Client: An arginine stands out from one of the target's helices, next to a patch of leucines and alanines. The protein is PtsN, a phosphotransferase IIA-like nitrogen-regulatory protein from Hyphomicrobiales, and I have a 63-residue, two-helix minibinder for it.

Target: MPTRHELSTRSVTTAAKEQVKHTMGQPMKIAQFLKPEDVISDLAAANKPQLLTVLSRIAAGRLKLDADAISSALMQREALGSTGIGDGTALPHATITGMTAPFALFARLQRPVDFESVDDVPVTLVCLLLMPPERNAEHLSALAAIARRLSSKDCRTQLRNAKSADALYAILAQEAP

Starting binder: NSEFSEEEIQAMIEEELEELAEDVEEEYEEEIEEKDLSEEEKEELFKRYFLMLKGLYNIFVNA

The two are predicted to dock like this:
């Protein structure tokens, strides 16, 4: 029989995972934090810093926040390790003071941009995610929802083949994979 | 709005990564099954899926 200490250590870890699942309920749906007007079909950017700067300016206009604060937060996060997840896809994200809910901005790029991604493939699909500074279930749920959608090869293929921003939004915001 | 302890947030991260890893591995297995790939092509496909798992890990450990 395992000792009580061994059982307690294992049980505490399992119990924490079960409690977190109960508390979170269902994951956020992408439509809760991505609006159709925040999907861009053919964004021009020359390089990674310009891409992050352009995305920051667009987000700043939508959120009525300071664009330099957004770009600085994104660059600080990128410095910890690129948010390029491979196969031409990146998920730049940061927490921003003054926000009360997650905000997403999706862009398909006109041309591939080097993003220092894990597989060295330049990116064409970029989803910016900005979050309130307090760590909570919304932060993780929003990040997980976007990461799950963009980690699907079928989804990335559909996004690259889409004919309009409305089609991009429909692919991103659908409830099923 | 809920606040979670650091331990609870870490458990949430681990659960999300496990689920994402299963989905990515399933895609890899399906692609291997659907395509008539050479051994070299299978090795390249494995490397691509392994790197995506690494990229997803980097997203969440620094989140």
């Amino acid at each position: 029989m395992p000792t009580r200490h061994e059982l307690s250590t294992r049980s505490v870890t399992t119990a924490a995972k079960e409690q977190v699942k109960h508390t979170m309920g269902q994951p956020m749906k992408i439509a809760q934090f991505l609006k159709p007007e925040d999907v861009i079909s053919d964004l021009a950017a020359a390089n990674k810093p310009q891409l992050l700067t352009v995305l920051s300016r667009i987000a700043a206009g939508r959120l009525k926040l300071d664009a330099d604060a957004i770009s600085s937060a994104l660059m600080q996060r990128e410095a910890l390790g690129s948010t390029g997840i491979g196969d031409g896809t990146a998920l730049p994200h940061a927490t921003i003071t003054g926000m009360t809910a997650p905000f997403a901005l999706f862009a398909r790029l006109q041309r591939p941009v080097d993003f220092e991604s894990v597989d060295d493939v330049p990116v064409t699909l970029v989803c910016l995610l900005l979050m309130p500074p307090e760590r909570n279930a919304e932060h993780l749920s929003a990040l997980a929802a976007i990461a799950r959608r963009l980690s699907s090869k079928d989804c990335r293929t559909q996004l690259r083949n889409a004919k309009s921003a409305d089609a991009l939004y429909a692919i991103l915001a659908q409830e099923a994979p | 709005n809920s606040e979670f302890s650091e331990e609870e947030i870490q458990a949430m991260i681990e659960e999300e990564l496990e689920e994402l890893a299963e989905d990515v591995e399933e895609e890899y297995e399906e692609e291997i099954e659907e395509k008539d790939l050479s051994e070299e092509e299978k090795e390249e496909l494995f490397k691509r899926y392994f790197l995506m798992l690494k990229g997803l890990y980097n997203i969440f450990v620094n989140a």

Consultant: That arginine is R148, and the target's L140, L143, A144 and A147 form the patch. All structures and effects on binding here come from a model, with no experiment behind them. Each design is compared with the template, the best binder so far.

Client: Take E27R. In the binder's first helix, E27 lies against the target's S152 and K153 and hydrogen-bonds to the K153 backbone.

Consultant: The replacement is predicted to be harmful. Arginine keeps the S152 contact and bonds to the target's S151, but loses K153, which now has the binder's R48 nearby. Positive charge probably sits poorly beside this lysine.

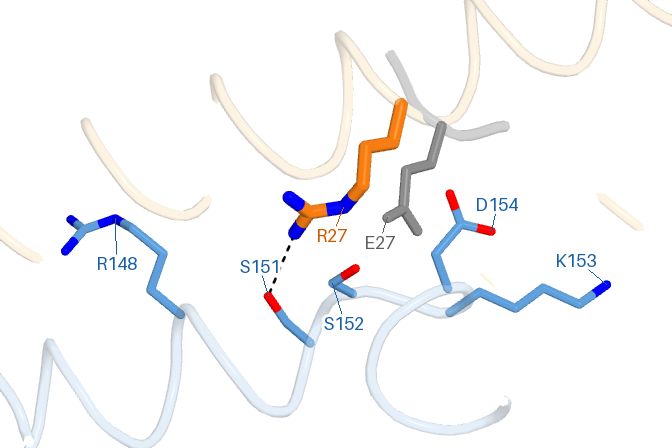
E27R near the target's S151, S152 and K153, with the old side chain gray, the new one orange and target residues blue. Only one of the repeated predictions is pictured each time, with dashes for its possible hydrogen bonds; a bond that most other predictions lack is treated as absent in the text.

Client: What about L20Q? This first-helix leucine rests on the target's A147 and R148.

Consultant: It is predicted to be harmless, with no gain. Glutamine keeps both contacts and hydrogen-bonds to the target's backbone at A144 and R148. A few nonpolar contacts disappear elsewhere, perhaps offsetting those bonds.

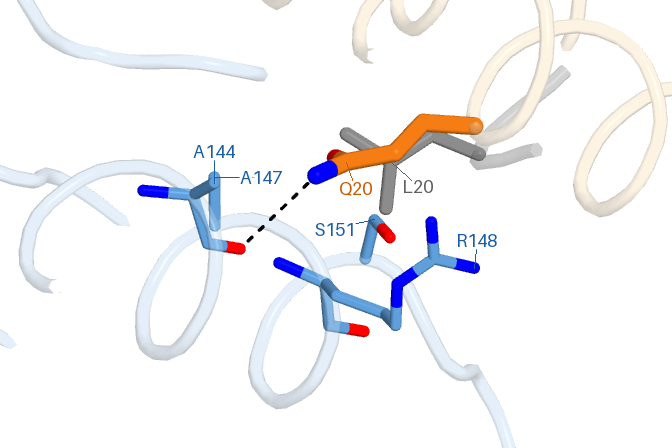
L20Q with the target's A144, A147, R148 and S151.

Client: K35, in the loop between the helices, is close to the like charge of the target's K153. How does K35H fare?

Consultant: The prediction is no real change. Histidine makes no lasting contact, and the repulsion it removes was probably weak.

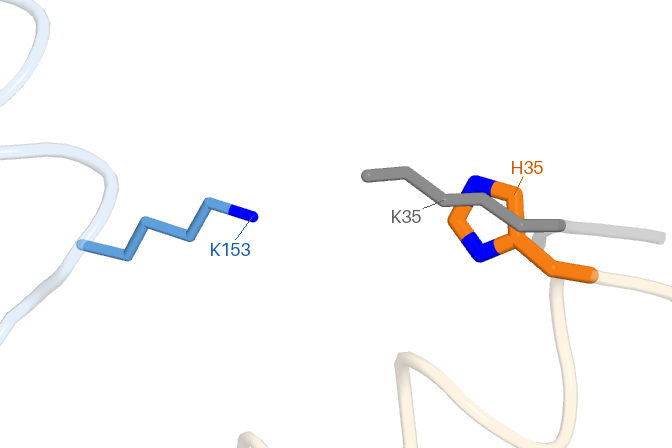
K35H and the target's K153.

Client: In the second helix, L56 sits against the target's I85. And L56V?

Consultant: That is predicted to be harmful. Valine only grazes the target's I85 and S151, so it is probably too short to fill the space. Its branching also suits a helix less well.

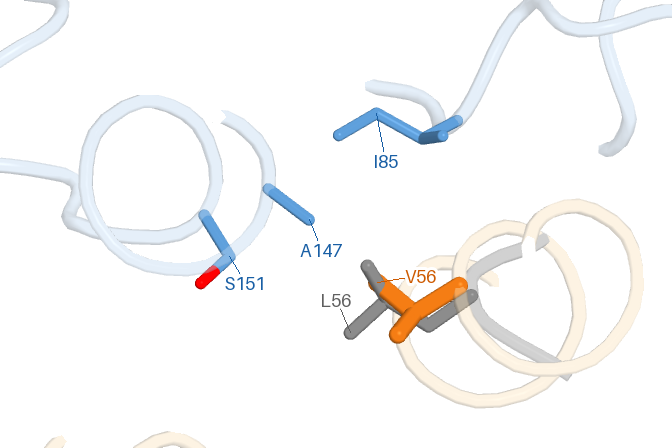
L56V among the target's I85, A147 and S151.

Client: Consider E19I/E27V. In the first helix, E19 forms a salt bridge with the target's R148, and E27 holds S152 and K153.

Consultant: Together they are predicted to be harmful. Isoleucine merely brushes R148, valine has no steady partner, and the binder's R48 again lies near K153. Losing E27 fits the earlier setback, but the lost salt bridge could contribute too.

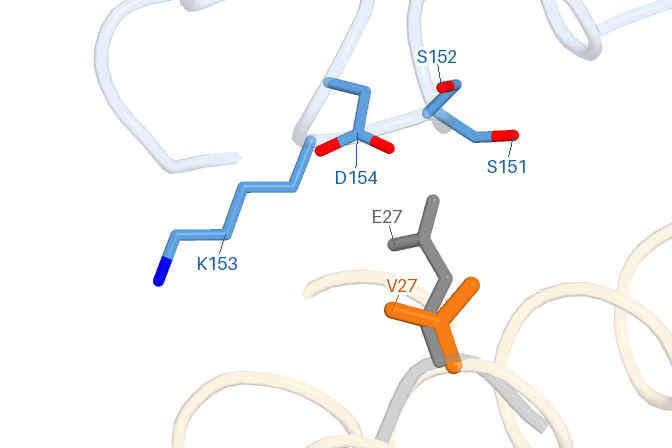
E27V, from E19I/E27V, near the target's S151, S152 and K153.

Client: G55, in the second helix, makes slight contact with the target's I85 and V118. What happens with G55Y?

Consultant: It is predicted to be very harmful. The binder no longer has a reliable modelled placement, so new contacts cannot be read. Most likely the helix runs too close to the target here to admit a ring.

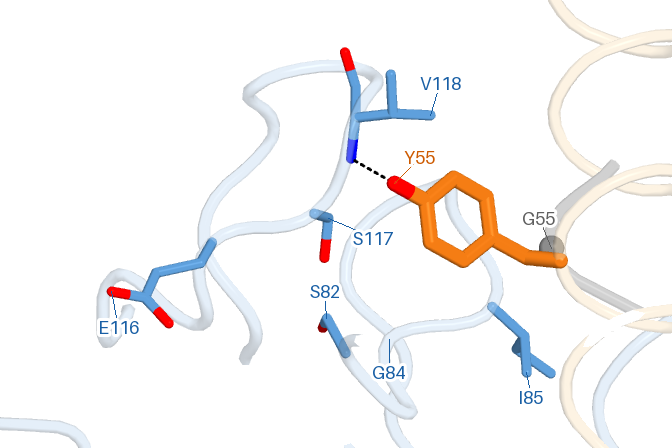
G55Y with the target's G84, I85, S117 and V118.

Client: How about S2T? This serine in the N-terminal tail just grazes the target's N136.

Consultant: Harmless, by prediction. Threonine makes the same faint contact, and its extra methyl apparently adds little.

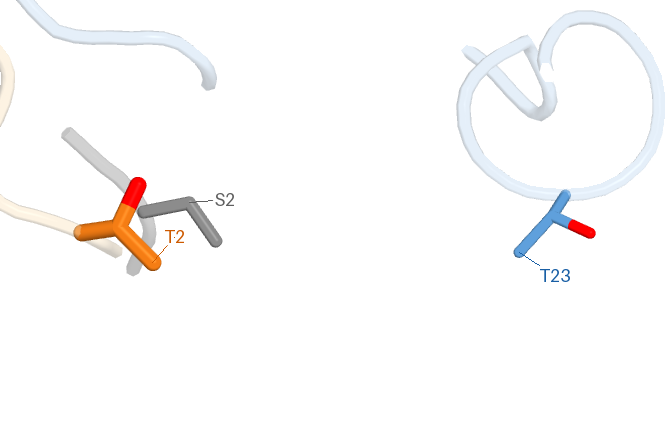
S2T and the target's T23.

Client: Also in the tail, E3S/F4E. E3 has no steady partner, while F4 leans on the target's T23, N136 and A137.

Consultant: The pair is predicted to make little difference. Serine hydrogen-bonds to the target's E134. Glutamate loses T23 but keeps N136 and A137, bonding to the latter's backbone. Polar contacts may be compensating for the missing ring.

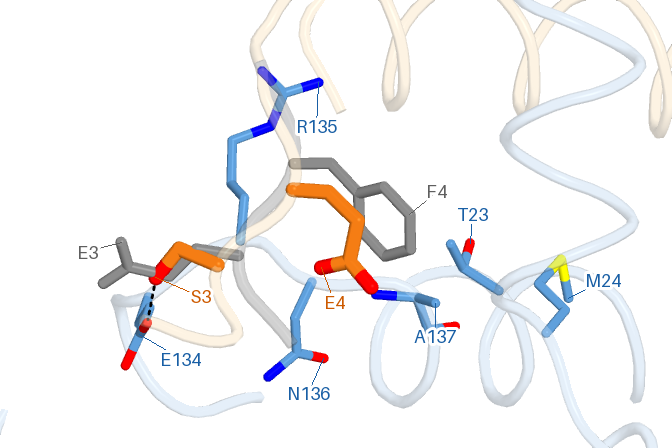
E3S/F4E beside the target's T23, E134, N136 and A137.

Client: V24, in the first helix, only skims the target's S151. What does V24L do?

Consultant: It is predicted to be helpful, and this design becomes the template. Leucine still only skims S151. Elsewhere, the binder's N62 gains a backbone hydrogen bond to the target's R77, and its L20 loses the target's A147. These contacts hardly explain the gain; leucine may favor the helix or fill the binder's core better.

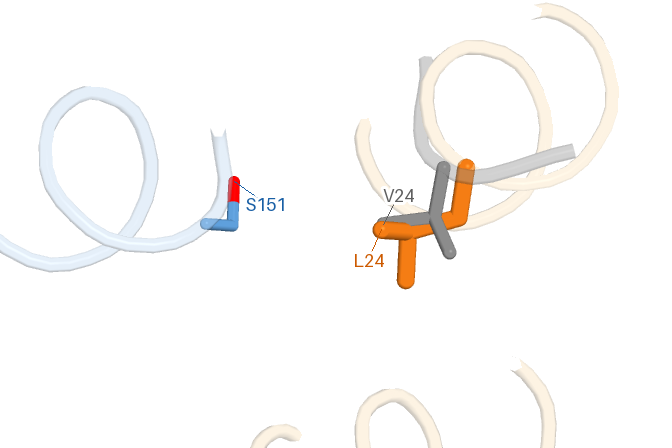
V24L and the target's S151.

Client: On that template, Y57R? The second-helix tyrosine has no steady target contact.

Consultant: The replacement is predicted to be harmless. Arginine finds no partner either, which probably explains the lack of effect.

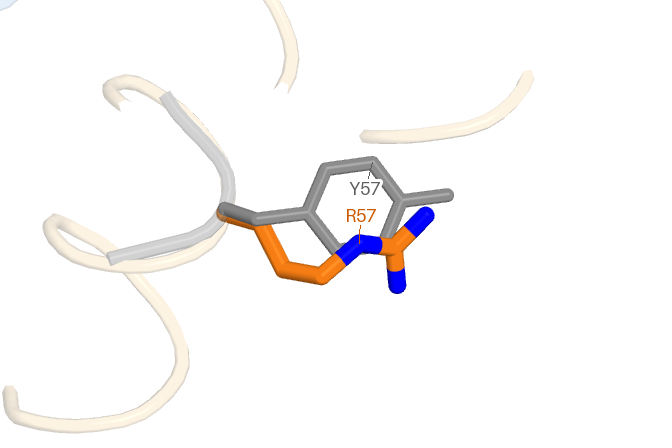
Y57R, with no target residue near enough to draw.

Client: At the C-terminus, A63 lightly touches the target's H93, R135 and L143. What of A63S?

Consultant: No appreciable change is predicted. Serine adds the target's H139 to those touches, but all remain faint, so the template keeps alanine.

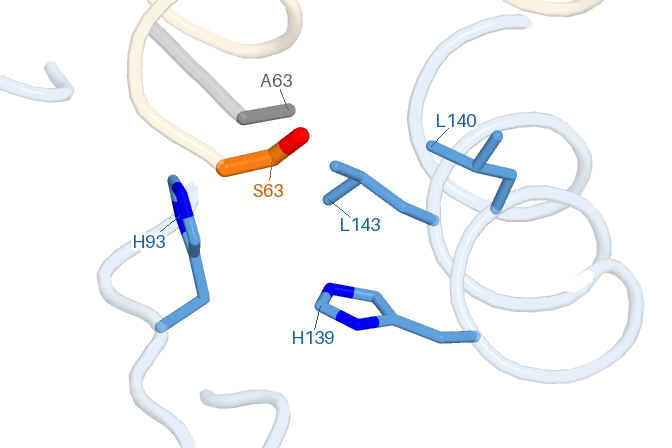
A63S with the target's H93, H139, L140 and L143.

Client: And N1S, at the other end, where asparagine has no lasting contact?

Consultant: That is predicted to be harmless. Serine is equally unattached, as might be expected at a loose chain end.

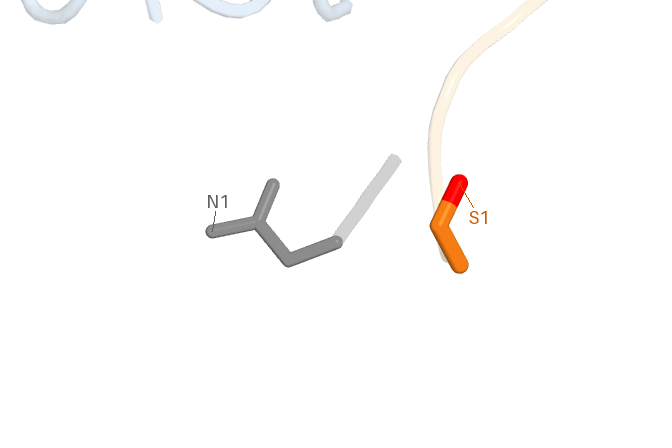
N1S, with the old binder laid onto the new pose and no target residue close enough to show.

Client: Take D23E/I59Y. In the first helix, D23 forms a salt bridge with the target's R148. In the second, I59 nestles among the target's T83, I85, L91, H93 and L143.

Consultant: The predicted result is level with the template. Glutamate preserves the salt bridge. Tyrosine trades T83 and I85 for the target's A147, bonds to H93 through its own backbone, and hydrogen-bonds to the L143 backbone. The binder's I13 and F60 lose the target's L140 while its F4 gains it, so gains and losses may cancel.

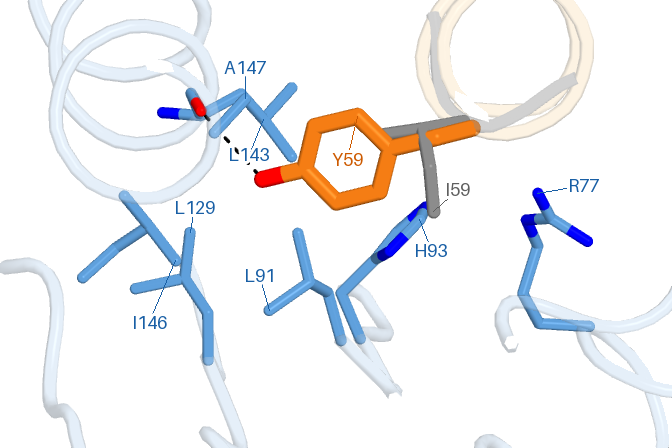
I59Y, from D23E/I59Y, among the target's L91, H93, L143 and A147.

Client: What about E16I/A63S? In the first helix, E16 touches the target's A144 and forms a salt bridge with R148. A63 has the faint contacts described earlier.

Consultant: This design is predicted to be helpful, and both replacements join V24L in the template. Isoleucine gives up the salt bridge and covers the target's L140 and A144, while serine still touches only lightly. The binder's L20 also regains the target's A147. Since A63S alone changed little, E16I is the likely cause: a nonpolar side chain suits this patch, and the binder's E19 and D23 remain to pair with R148.

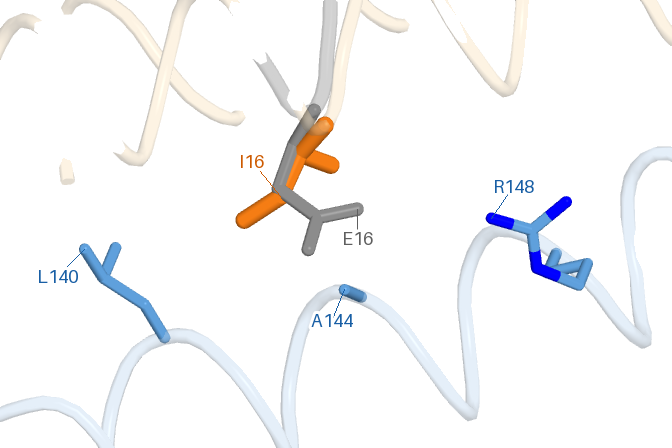
E16I, from E16I/A63S, with the target's L140, A144 and R148.

Client: F50, in the second helix, rests on the target's P2. How does F50Q compare?

Consultant: It is predicted to be harmless. Glutamine has no steady partner, and the binder also loses contacts with the target's M1 and R4. That suggests the target's N-terminus contributes little.

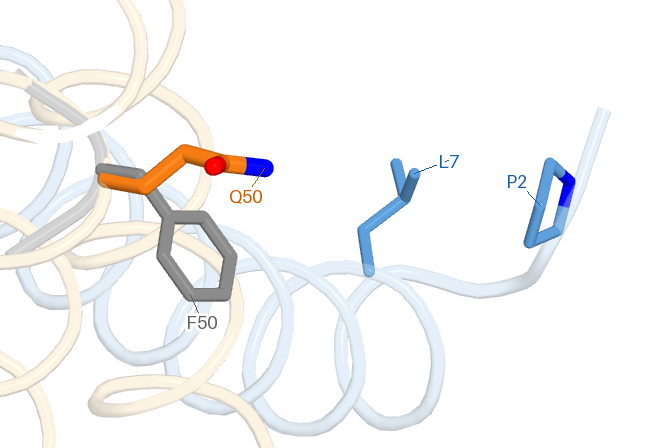
F50Q near the target's P2 and L7.

Client: What does N1S do on this template? N1 still has no lasting contact.

Consultant: Again the prediction is essentially unchanged. Serine now lies against the target's N136, while the binder's A21 and E22 lose the target's R4. Neither shift seems to count for much.

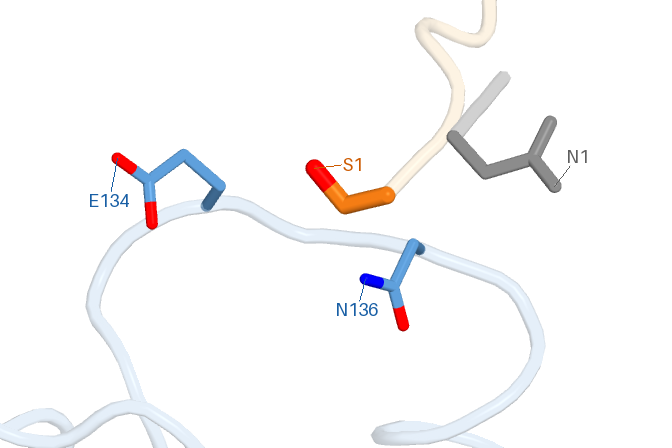
N1S beside the target's E134 and N136.

Client: Consider L51F/F60Y, both in the second helix. L51 lies on the target's V118 and D119, and F60 on its L143, A144 and A147.

Consultant: The combination is predicted to be harmful. Phenylalanine keeps both partners of L51. Tyrosine trades A147 for the target's L140 and hydrogen-bonds to the backbone of L140 and A144, while the binder's F4, I9 and A11 each lose a contact. A hydroxyl may fit poorly in the nonpolar patch, or the ring at 51 may be too bulky; the two cannot be separated here.

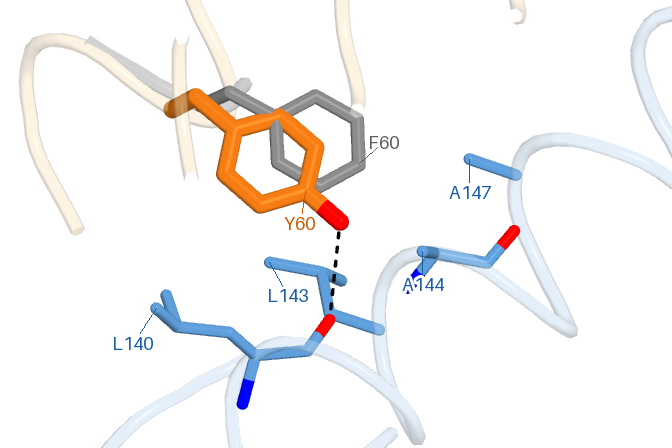
F60Y, from L51F/F60Y, against the target's L140, L143, A144 and A147.

Client: Which design comes out best overall?

Consultant: E16I/V24L/A63S, which is predicted to bind better than the start and has a confidently modelled interface.

Its sequence: NSEFSEEEIQAMIEEILEELAEDLEEEYEEEIEEKDLSEEEKEELFKRYFLMLKGLYNIFVNS

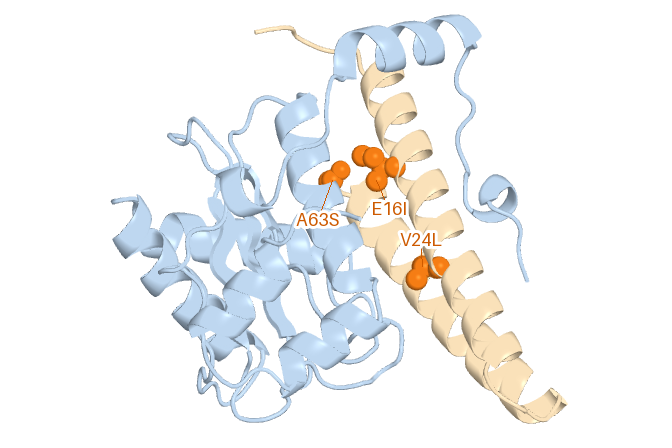
The final complex, with the target pale blue, the binder pale orange and the side chains that differ from the start as orange spheres.

Client: So what does this target want from a binder?

Consultant: The predictions favor nonpolar cover for the target's L140, L143, A144 and A147, supplied by the binder's M12, I13, I16, L20 and F60, though glutamine is tolerated at 20. The surface around the target's I85 takes leucine at binder position 56 and isoleucine at 59, where tyrosine is also accepted alongside D23E. Leucine is preferred to valine at 24, possibly for the binder's own structure.

Around that core, they favor acidic partners for the target's basic residues: E19 and D23 for R148, and E27 and E31 for K153. The binder's chain ends and positions 35, 50 and 57 tolerate the replacements tried.

They weigh most heavily against bulk at G55, and also against shortening L56, placing arginine at 27, and the pairs E19I/E27V and L51F/F60Y. Extra hydrogen bonds alone are no sign of stronger predicted binding.